# Designing a nanobody against a cyanobacterial DUF1822 protein

The target is a DUF1822 domain-containing protein from Cyanophyceae: MSAVTLTDRQIWDELAKLLAPINIDRIATQHLEACNYTIRGYWDSNNKFYEEIALIHPICADLIGRSIGTNLTNNHPNSDWIKLKILLKADLSASKKDLVNDEEDDEIGELTLILDTNLKVIDENWSIDLESPFVIAKIQPN

The starting nanobody, numbered sequentially rather than by an antibody scheme: QVQLQESGGGLVQAGGSLRLSCAASGNTSSIPSIGWYRQAPGKEREFVAAISVDGYTNYADSVKGRFTISRDNAKNTVYLQMNSLKPEDTAVYYCASNGGTYWGQGTQVTVSS

Here is the predicted structure of the unmutated complex.
């Protein structure tokens, strides 16, 4: 059987067209406002648990990836999804930090949103830079 | 949307046991961390226990040694086994997904002395 190759950009371009009505800044901001810029229950890459992570706003959101897929388990037909990977950065343009050099690291982390085929957000995943000056991790040890 | 439904609450005498379930429904690509929280009348909602995707667990000091959290990924369900229950464990128990965006409706646990 010959290898199947997906070298045609048409699928990826059509996905971008499907998502064009979605304002990434707006969807990310709505999500952040819904959680009051606070992540409850976060496990870092070393499996350390934080009861609460607060993000300093305002925050800029950049789409850095998109993917689609389907759940092929025999108990869940038609389980199609769209995934948006969004880079979160501090929005320093509106901050009193206009006296601070532009060379500061502004990265906060990544927000991955999972959408259904009606383009409704159905899930989220966070990957947060706990060393960012725009992230406040509240220590609630065991 | 991911929906979380708690079950297993009820009335139990001090020293007794209950097992709570948190069933997740909806279309997800992976099941994140799930946590249990509780709120007693007139008090703030407080953390009880959490379990990561990989099975790491964390417990509040007040329940450590008495409560055990576990998960069944095939059923998208997280369990909270509560042993040696005390009247101060009386509360509405909620489960929540990673990030605290999705919460269940709560299940009442009442421990009589």
């Amino acid at each position: 059987m010959s290898a199947v190759t997906l070298t045609d950009r048409q699928i990826w371009d059509e996905l971008a067209k499907l998502l064009a009505p979605i304002n990434i800044d707006r969807i990310a901001t709505q999500h952040l406002e819904a959680c009051n810029y606070t992540i409850r229950g976060y496990w870092d890459s070393n499996n350390k648990f934080y009861e609460e992570i607060a993000l300093i706003h305002p925050i800029c959101a950049d789409l850095i990836g998109r993917s689609i897929g389907t759940n092929l388990t025999n108990n869940h037909p038609n389980s199609d999804w769209i995934k948006l990977k969004i880079l979160l950065k501090a929005d320093l343009s509106a901050s009193k930090k206009d006296l601070v050099n532009d060379e500061e690291d502004d990265e906060i982390g990544e927000l991955t949103l999972i959408l259904d085929t009606n383009l409704k957000v159905i899930d989220e995943n966070w990957s947060i830079d706990l060393e960012s000056p725009f992230v406040i991790a509240k220590i609630q040890p065991n | 949307q991911v929906q979380l439904q708690e079950s297993g609450g009820g009335l139990v005498q001090a020293g007794g046991s209950l097992r709570l379930s948190c069933a997740a429904s909806g279309n997800t690509s992976s099941i994140p961390s799930i946590g249990w929280y509780r709120q007693a009348p007139g008090k703030e909602r407080e953390f009880v226990a959490a379990i990561s995707v990989d099975g790491y667990t964390n417990y509040a000091d007040s329940v450590k040694g008495r409560f055990t959290i576990s998960r069944d990924n095939a059923k998208n369900t997280v369990y909270l086994q509560m042993n040696s229950l005390k009247p101060e464990d009386t509360a509405v128990y909620y489960c929540a997904s990673n990030g605290g965006t999705y919460w269940g409706q709560g299940t009442q646990v009442t421990v009589s002395s």

All structures and effects on binding here are computed estimates, untested by experiment.

## N58->Y, N98->D, Y102->L

Q: What happens with N58->Y in the nanobody's CDR2, plus N98->D and Y102->L in CDR3?

A: Predicted affinity falls, and no reliable pose emerges. Originally, N58 rests on target W43 and F49, Y102 on target I122 and D123, and N98 only grazes the surface. No single substitution can be blamed.

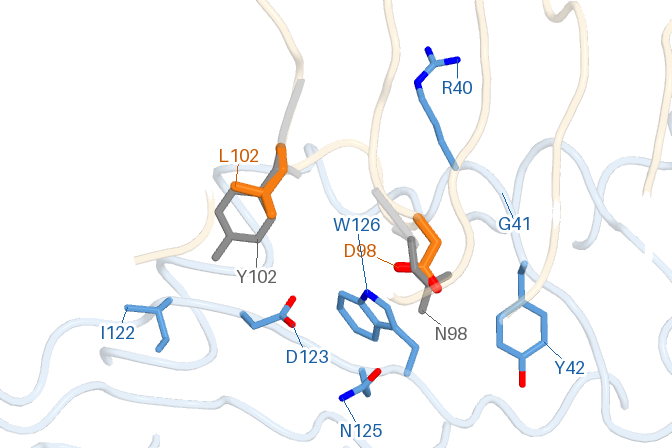
N98->D and Y102->L on the earlier pose near target R40, I122 and D123, with old side chains gray, new ones orange and target residues blue. The close-ups each come from a single predicted structure, whose polar contacts are dashed; a bond that most other predictions lack is treated as absent in the text.

## S52->L, T101->K

Q: How does S52->L in CDR2 fare with T101->K in CDR3?

A: The pair lowers predicted affinity and leaves the pose uncertain. S52 normally touches target W43, and T101 hydrogen-bonds to target E124. Lysine might complement that glutamate, but no benefit shows in this combination.

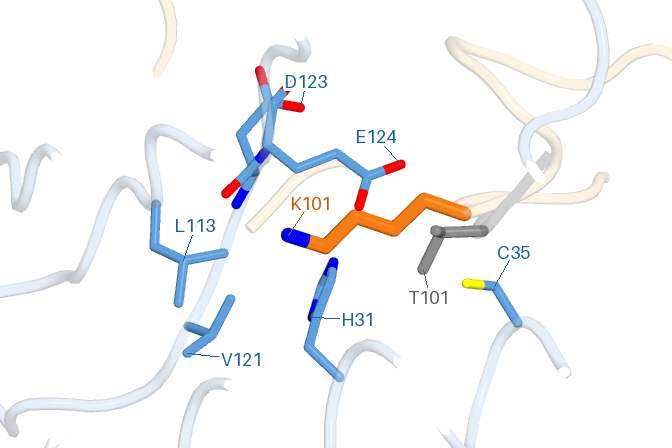
T101->K on the earlier pose, near target D123 and E124.

## S33->A, I51->L, Y56->F

Q: What about conservative substitutions, S33->A in CDR1 with I51->L and Y56->F in CDR2?

A: Predicted affinity falls, without a dependable pose. In the baseline, S33 and I51 only brush target W43, while Y56 lies against target W43 and N47. Its hydroxyl may matter, but is not tested alone.

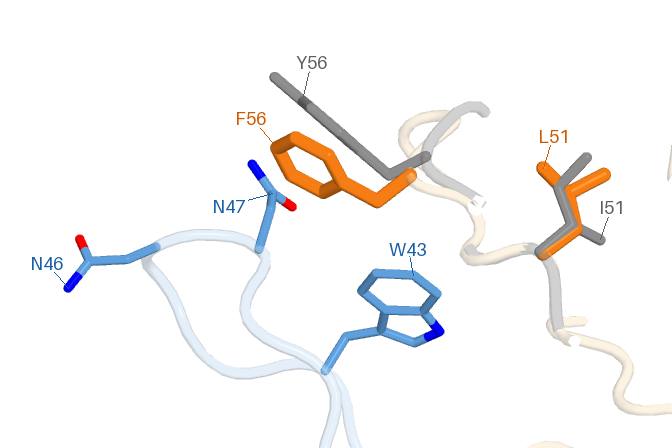
Y56->F and I51->L on the earlier pose, near target W43 and N47.

## A50->L

Q: What does A50->L do in CDR2?

A: Predicted affinity drops, and the binder cannot be placed reliably. A50 sits against target F49, where leucine may simply be too bulky.

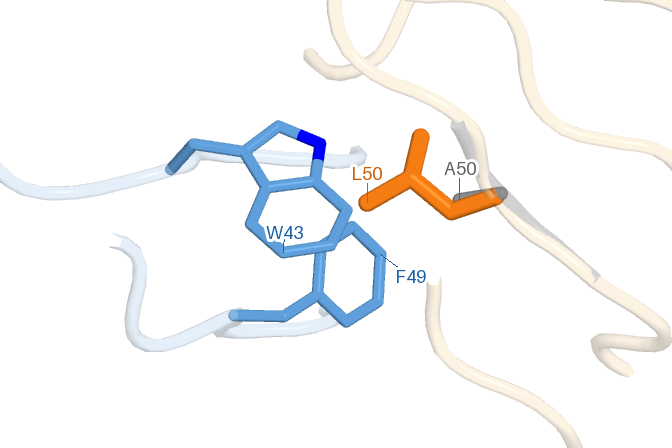
A50->L on the earlier pose, beside target W43 and F49.

## Y56->S

Q: And Y56->S in CDR2?

A: Predicted affinity falls, with no trustworthy pose. Serine keeps a hydroxyl but lacks the ring, which probably supplies the packing against target W43 and N47.

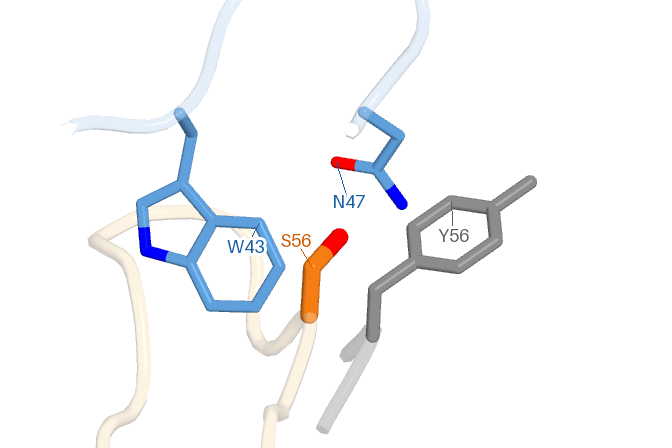
Y56->S beside target W43 and N47.

## N58->A

Q: What follows from N58->A in CDR2?

A: Predicted affinity rises sharply, making this the baseline. Alanine keeps the contacts with target W43 and F49, and binder T101 gains a backbone hydrogen bond to target E124. A methyl group plausibly fits these aromatic rings better than a larger, polar amide.

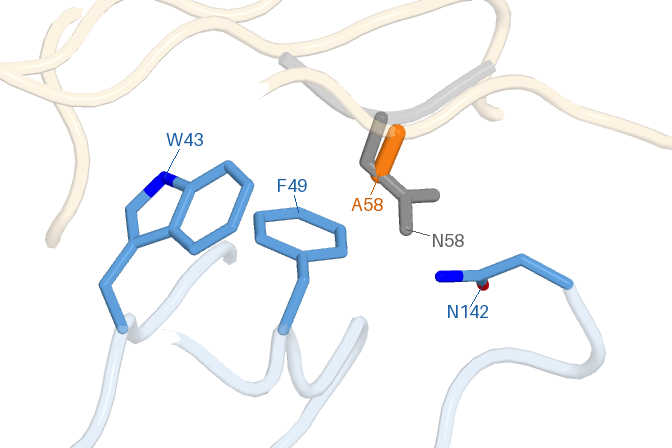
N58->A beside target W43 and F49.

## N98->Y

Q: What does N98->Y bring to CDR3?

A: A fall in predicted affinity. Where asparagine made only glancing contact, tyrosine presses on target G41, Y42 and W126 and hydrogen-bonds to the W126 backbone. However, binder T101 loses its new backbone bond, so the ring may displace the loop.

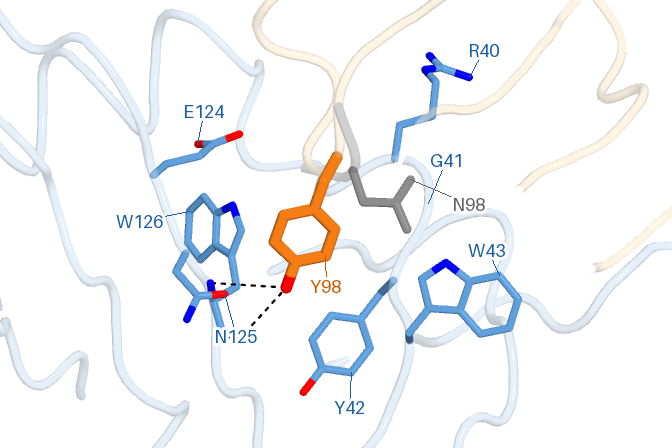
N98->Y near target G41, Y42 and W126.

## Y56->L

Q: How does Y56->L in CDR2 compare?

A: Predicted affinity declines. Leucine still reaches target W43 and N47, but binder T101's backbone bond to target E124 disappears. Together with the serine variant, this suggests that tyrosine's flat, polar-tipped ring is hard to replace.

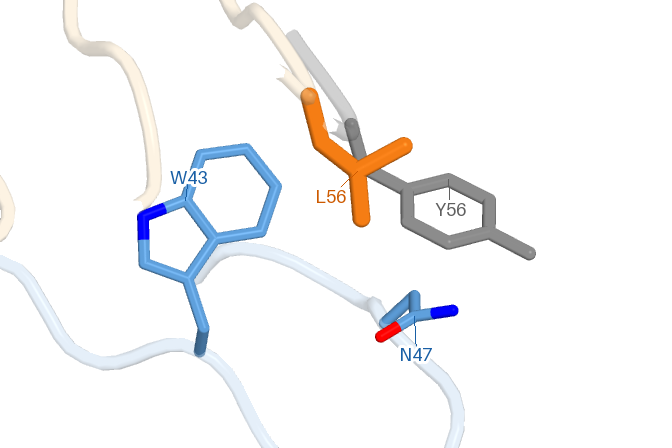
Y56->L beside target W43 and N47.

## T28->L, S52->N

Q: What comes of T28->L in CDR1 with S52->N in CDR2?

A: Predicted affinity rises, and both join the baseline. Position 28 makes no stable contact either way. N52 keeps serine's contact with target W43 and adds a hydrogen bond to target N47. The amide's longer reach is the likelier explanation, though it is not isolated.

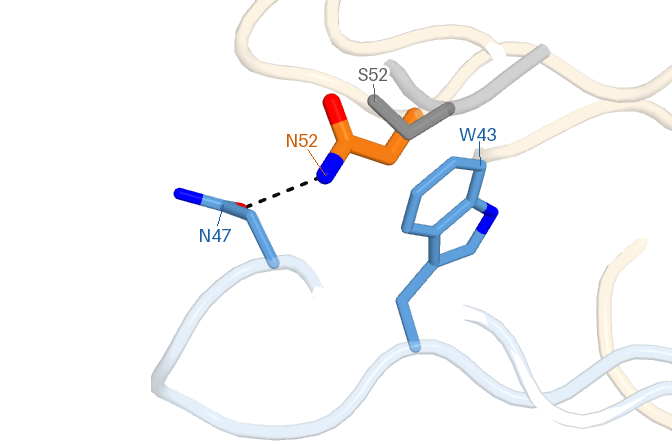
S52->N beside target W43 and N47.

## S29->Y, S97->T, Y102->W

Q: Where does S29->Y in CDR1 lead, alongside S97->T and Y102->W in CDR3?

A: To a rise in predicted affinity, so all three are kept. S29 hardly reached target K83; Y29 hydrogen-bonds to it and lies against target W81, I114 and D123. W102 covers target V121 through E124, as tyrosine did, but leaves target H31.

T97 gives up serine's hydrogen bond to target D123, while binder S30 gains one. Binder N27 and D61 also meet target H76 and N142, respectively. Broader CDR1 contact may explain the gain, but the credit cannot be divided.

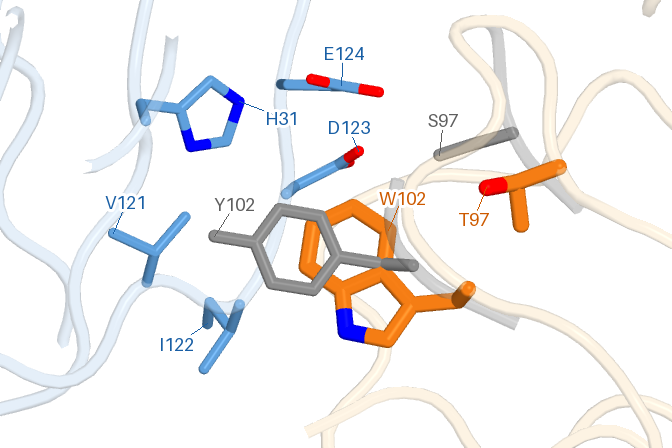
Y102->W and S97->T near target H31 and V121 through E124.

## N27->I, G99->E

Q: What is the effect of N27->I in CDR1 with G99->E in CDR3?

A: Predicted affinity falls steeply. I27 loses asparagine's contact with target H76 and its hydrogen bond to the target N78 backbone. E99 retains the backbone bonds to target R40 and G41 and reaches target I39 and W126. Yet binder Y29 and S30 both let go of target D123, so the loosening of CDR1 may outweigh those additions.

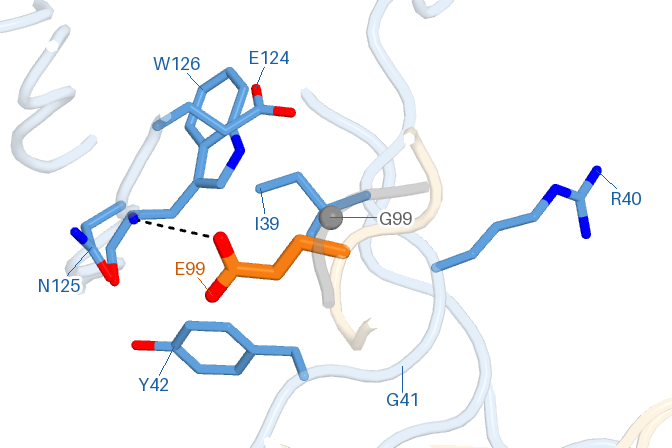
G99->E near target I39, R40, G41 and W126.

## N52->S, A58->V, W102->Y

Q: Suppose N52->S and A58->V in CDR2 accompany W102->Y in CDR3?

A: The fall in predicted affinity is large. S52 loses the bond to target N47. Y102 hydrogen-bonds to the backbone of target I122 and D123 but no longer covers target V121 and E124. V58 keeps alanine's partners, though it might crowd them. Any of these could contribute.

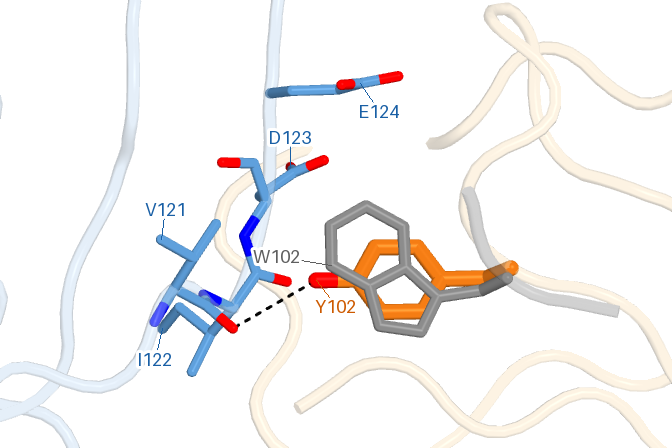
W102->Y beside target V121 through E124.

## N27->Y, A50->V, I51->V

Q: How about N27->Y in CDR1, with A50->V and I51->V in CDR2?

A: Predicted affinity goes down. Y27 abandons target H76 and N78 and only skims N74. V50 touches target W43 as well as F49, while V51 stays peripheral. Binder L28 and Y29 gain some packing, but Y29 leaves target D123, again suggesting a shifted CDR1.

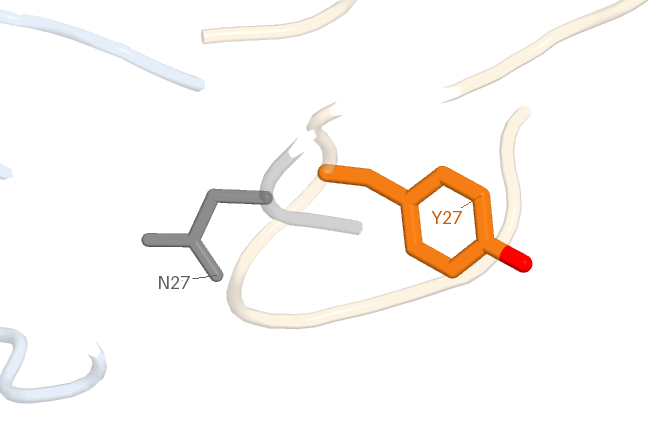
N27->Y with the old binder laid onto the new pose, and no target residue close enough to draw.

## N52->T, T57->R, W102->Y

Q: What do N52->T and T57->R in CDR2 do with W102->Y in CDR3?

A: Predicted affinity plunges, and no credible pose remains. The variant removes the amide that bonds to target N47, shrinks the ring over target V121 through E124, and adds a charge near target W43. Their effects cannot be separated.

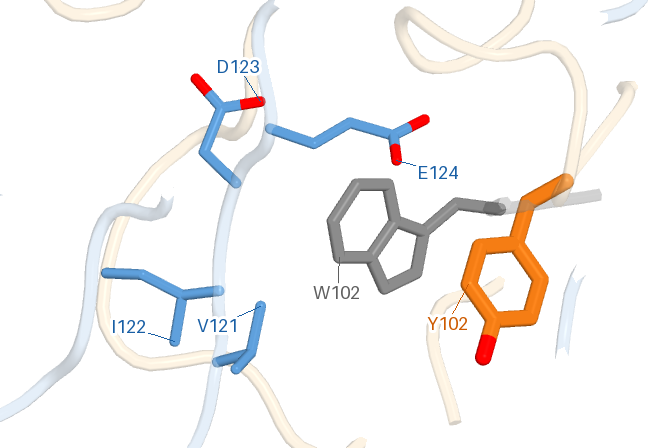
W102->Y near target V121 through E124.

## N27->G

Q: What does N27->G do alone in CDR1?

A: It lowers predicted affinity. Glycine loses target H76 and N78. Binder L28 takes Y29's place against target W81, and binder S30 loses its bond to target D123. Since the isoleucine and tyrosine variants also rearrange these loop contacts, asparagine probably helps position CDR1.

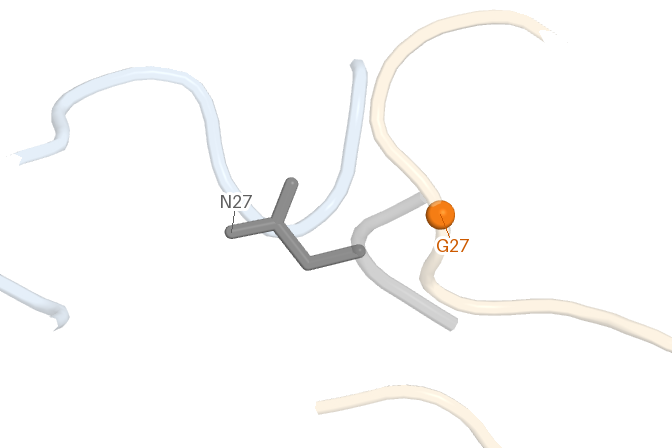
N27->G with the old binder laid onto the new pose, and no target residue near enough to show.

## D54->H, G99->P

Q: What results from D54->H in CDR2 and G99->P in CDR3?

A: Predicted affinity falls. H54, like aspartate, scarcely touches target N47. P99 meets target I39 and W126 but loses the backbone bonds to target R40 and G41, plausibly because proline has no amide hydrogen and restricts the backbone. Binder N27 and S30 lose their hydrogen bonds too.

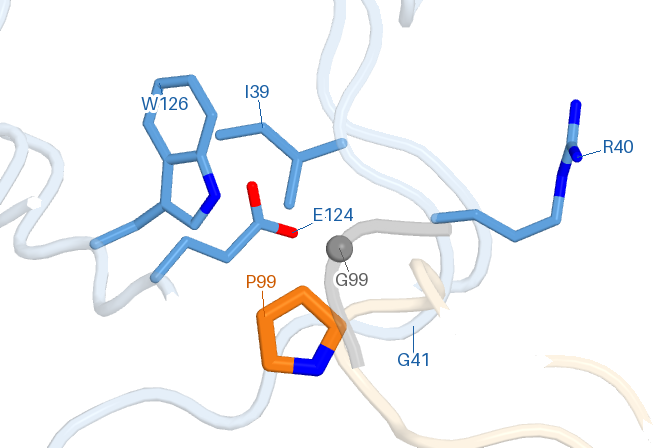
G99->P near target I39, R40, G41 and W126.

## D54->E

Q: And D54->E in CDR2?

A: Predicted affinity is essentially unchanged, so the baseline keeps D54. The longer glutamate forms a hydrogen bond to target N47, and the contacts do not explain why this brings no gain.

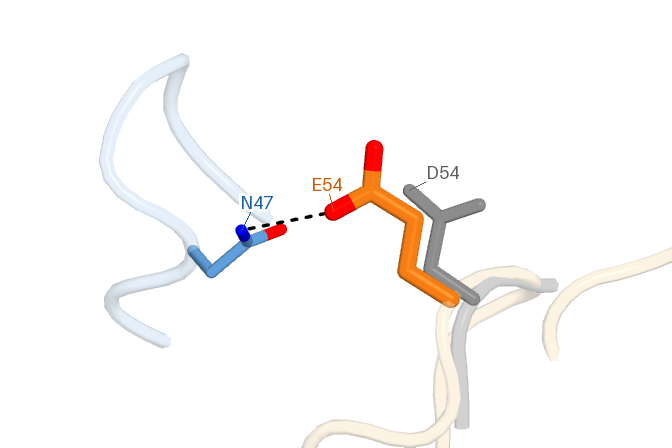
D54->E beside target N47.

## What this target wants

The best design combines T28->L, S29->Y, S52->N, N58->A, S97->T and Y102->W. Its modelled interface is confident, and its predicted affinity is far above the start's.

Its sequence: QVQLQESGGGLVQAGGSLRLSCAASGNLYSIPSIGWYRQAPGKEREFVAAINVDGYTAYADSVKGRFTISRDNAKNTVYLQMNSLKPEDTAVYYCATNGGTWWGQGTQVTVSS

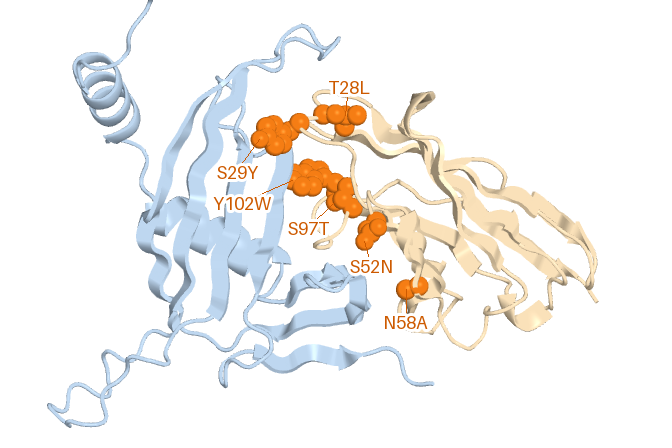
The final complex, with the target pale blue, the binder pale orange and side chains differing from the start as orange spheres.

Around target W43, N47 and F49, the predictions favor small side chains at binder positions 50 and 58, tyrosine at 56 and probably asparagine at 52. Framework F47 also rests on target F49.

In CDR3, they favor keeping G99 and G100 for backbone pairing with target R40 and G41, with T101 bonded to target E124 and probably tryptophan at 102. In CDR1, they favor N27 against target H76 and N78, and a loop that sets Y29 on target W81 and K83, and S30 on target D123.

They disfavor leucine at 50, tyrosine at 98 and replacing N27 or Y56, and neither variant that replaces G99 helps. Extra contacts often accompany lower predicted affinity when existing hydrogen bonds are lost.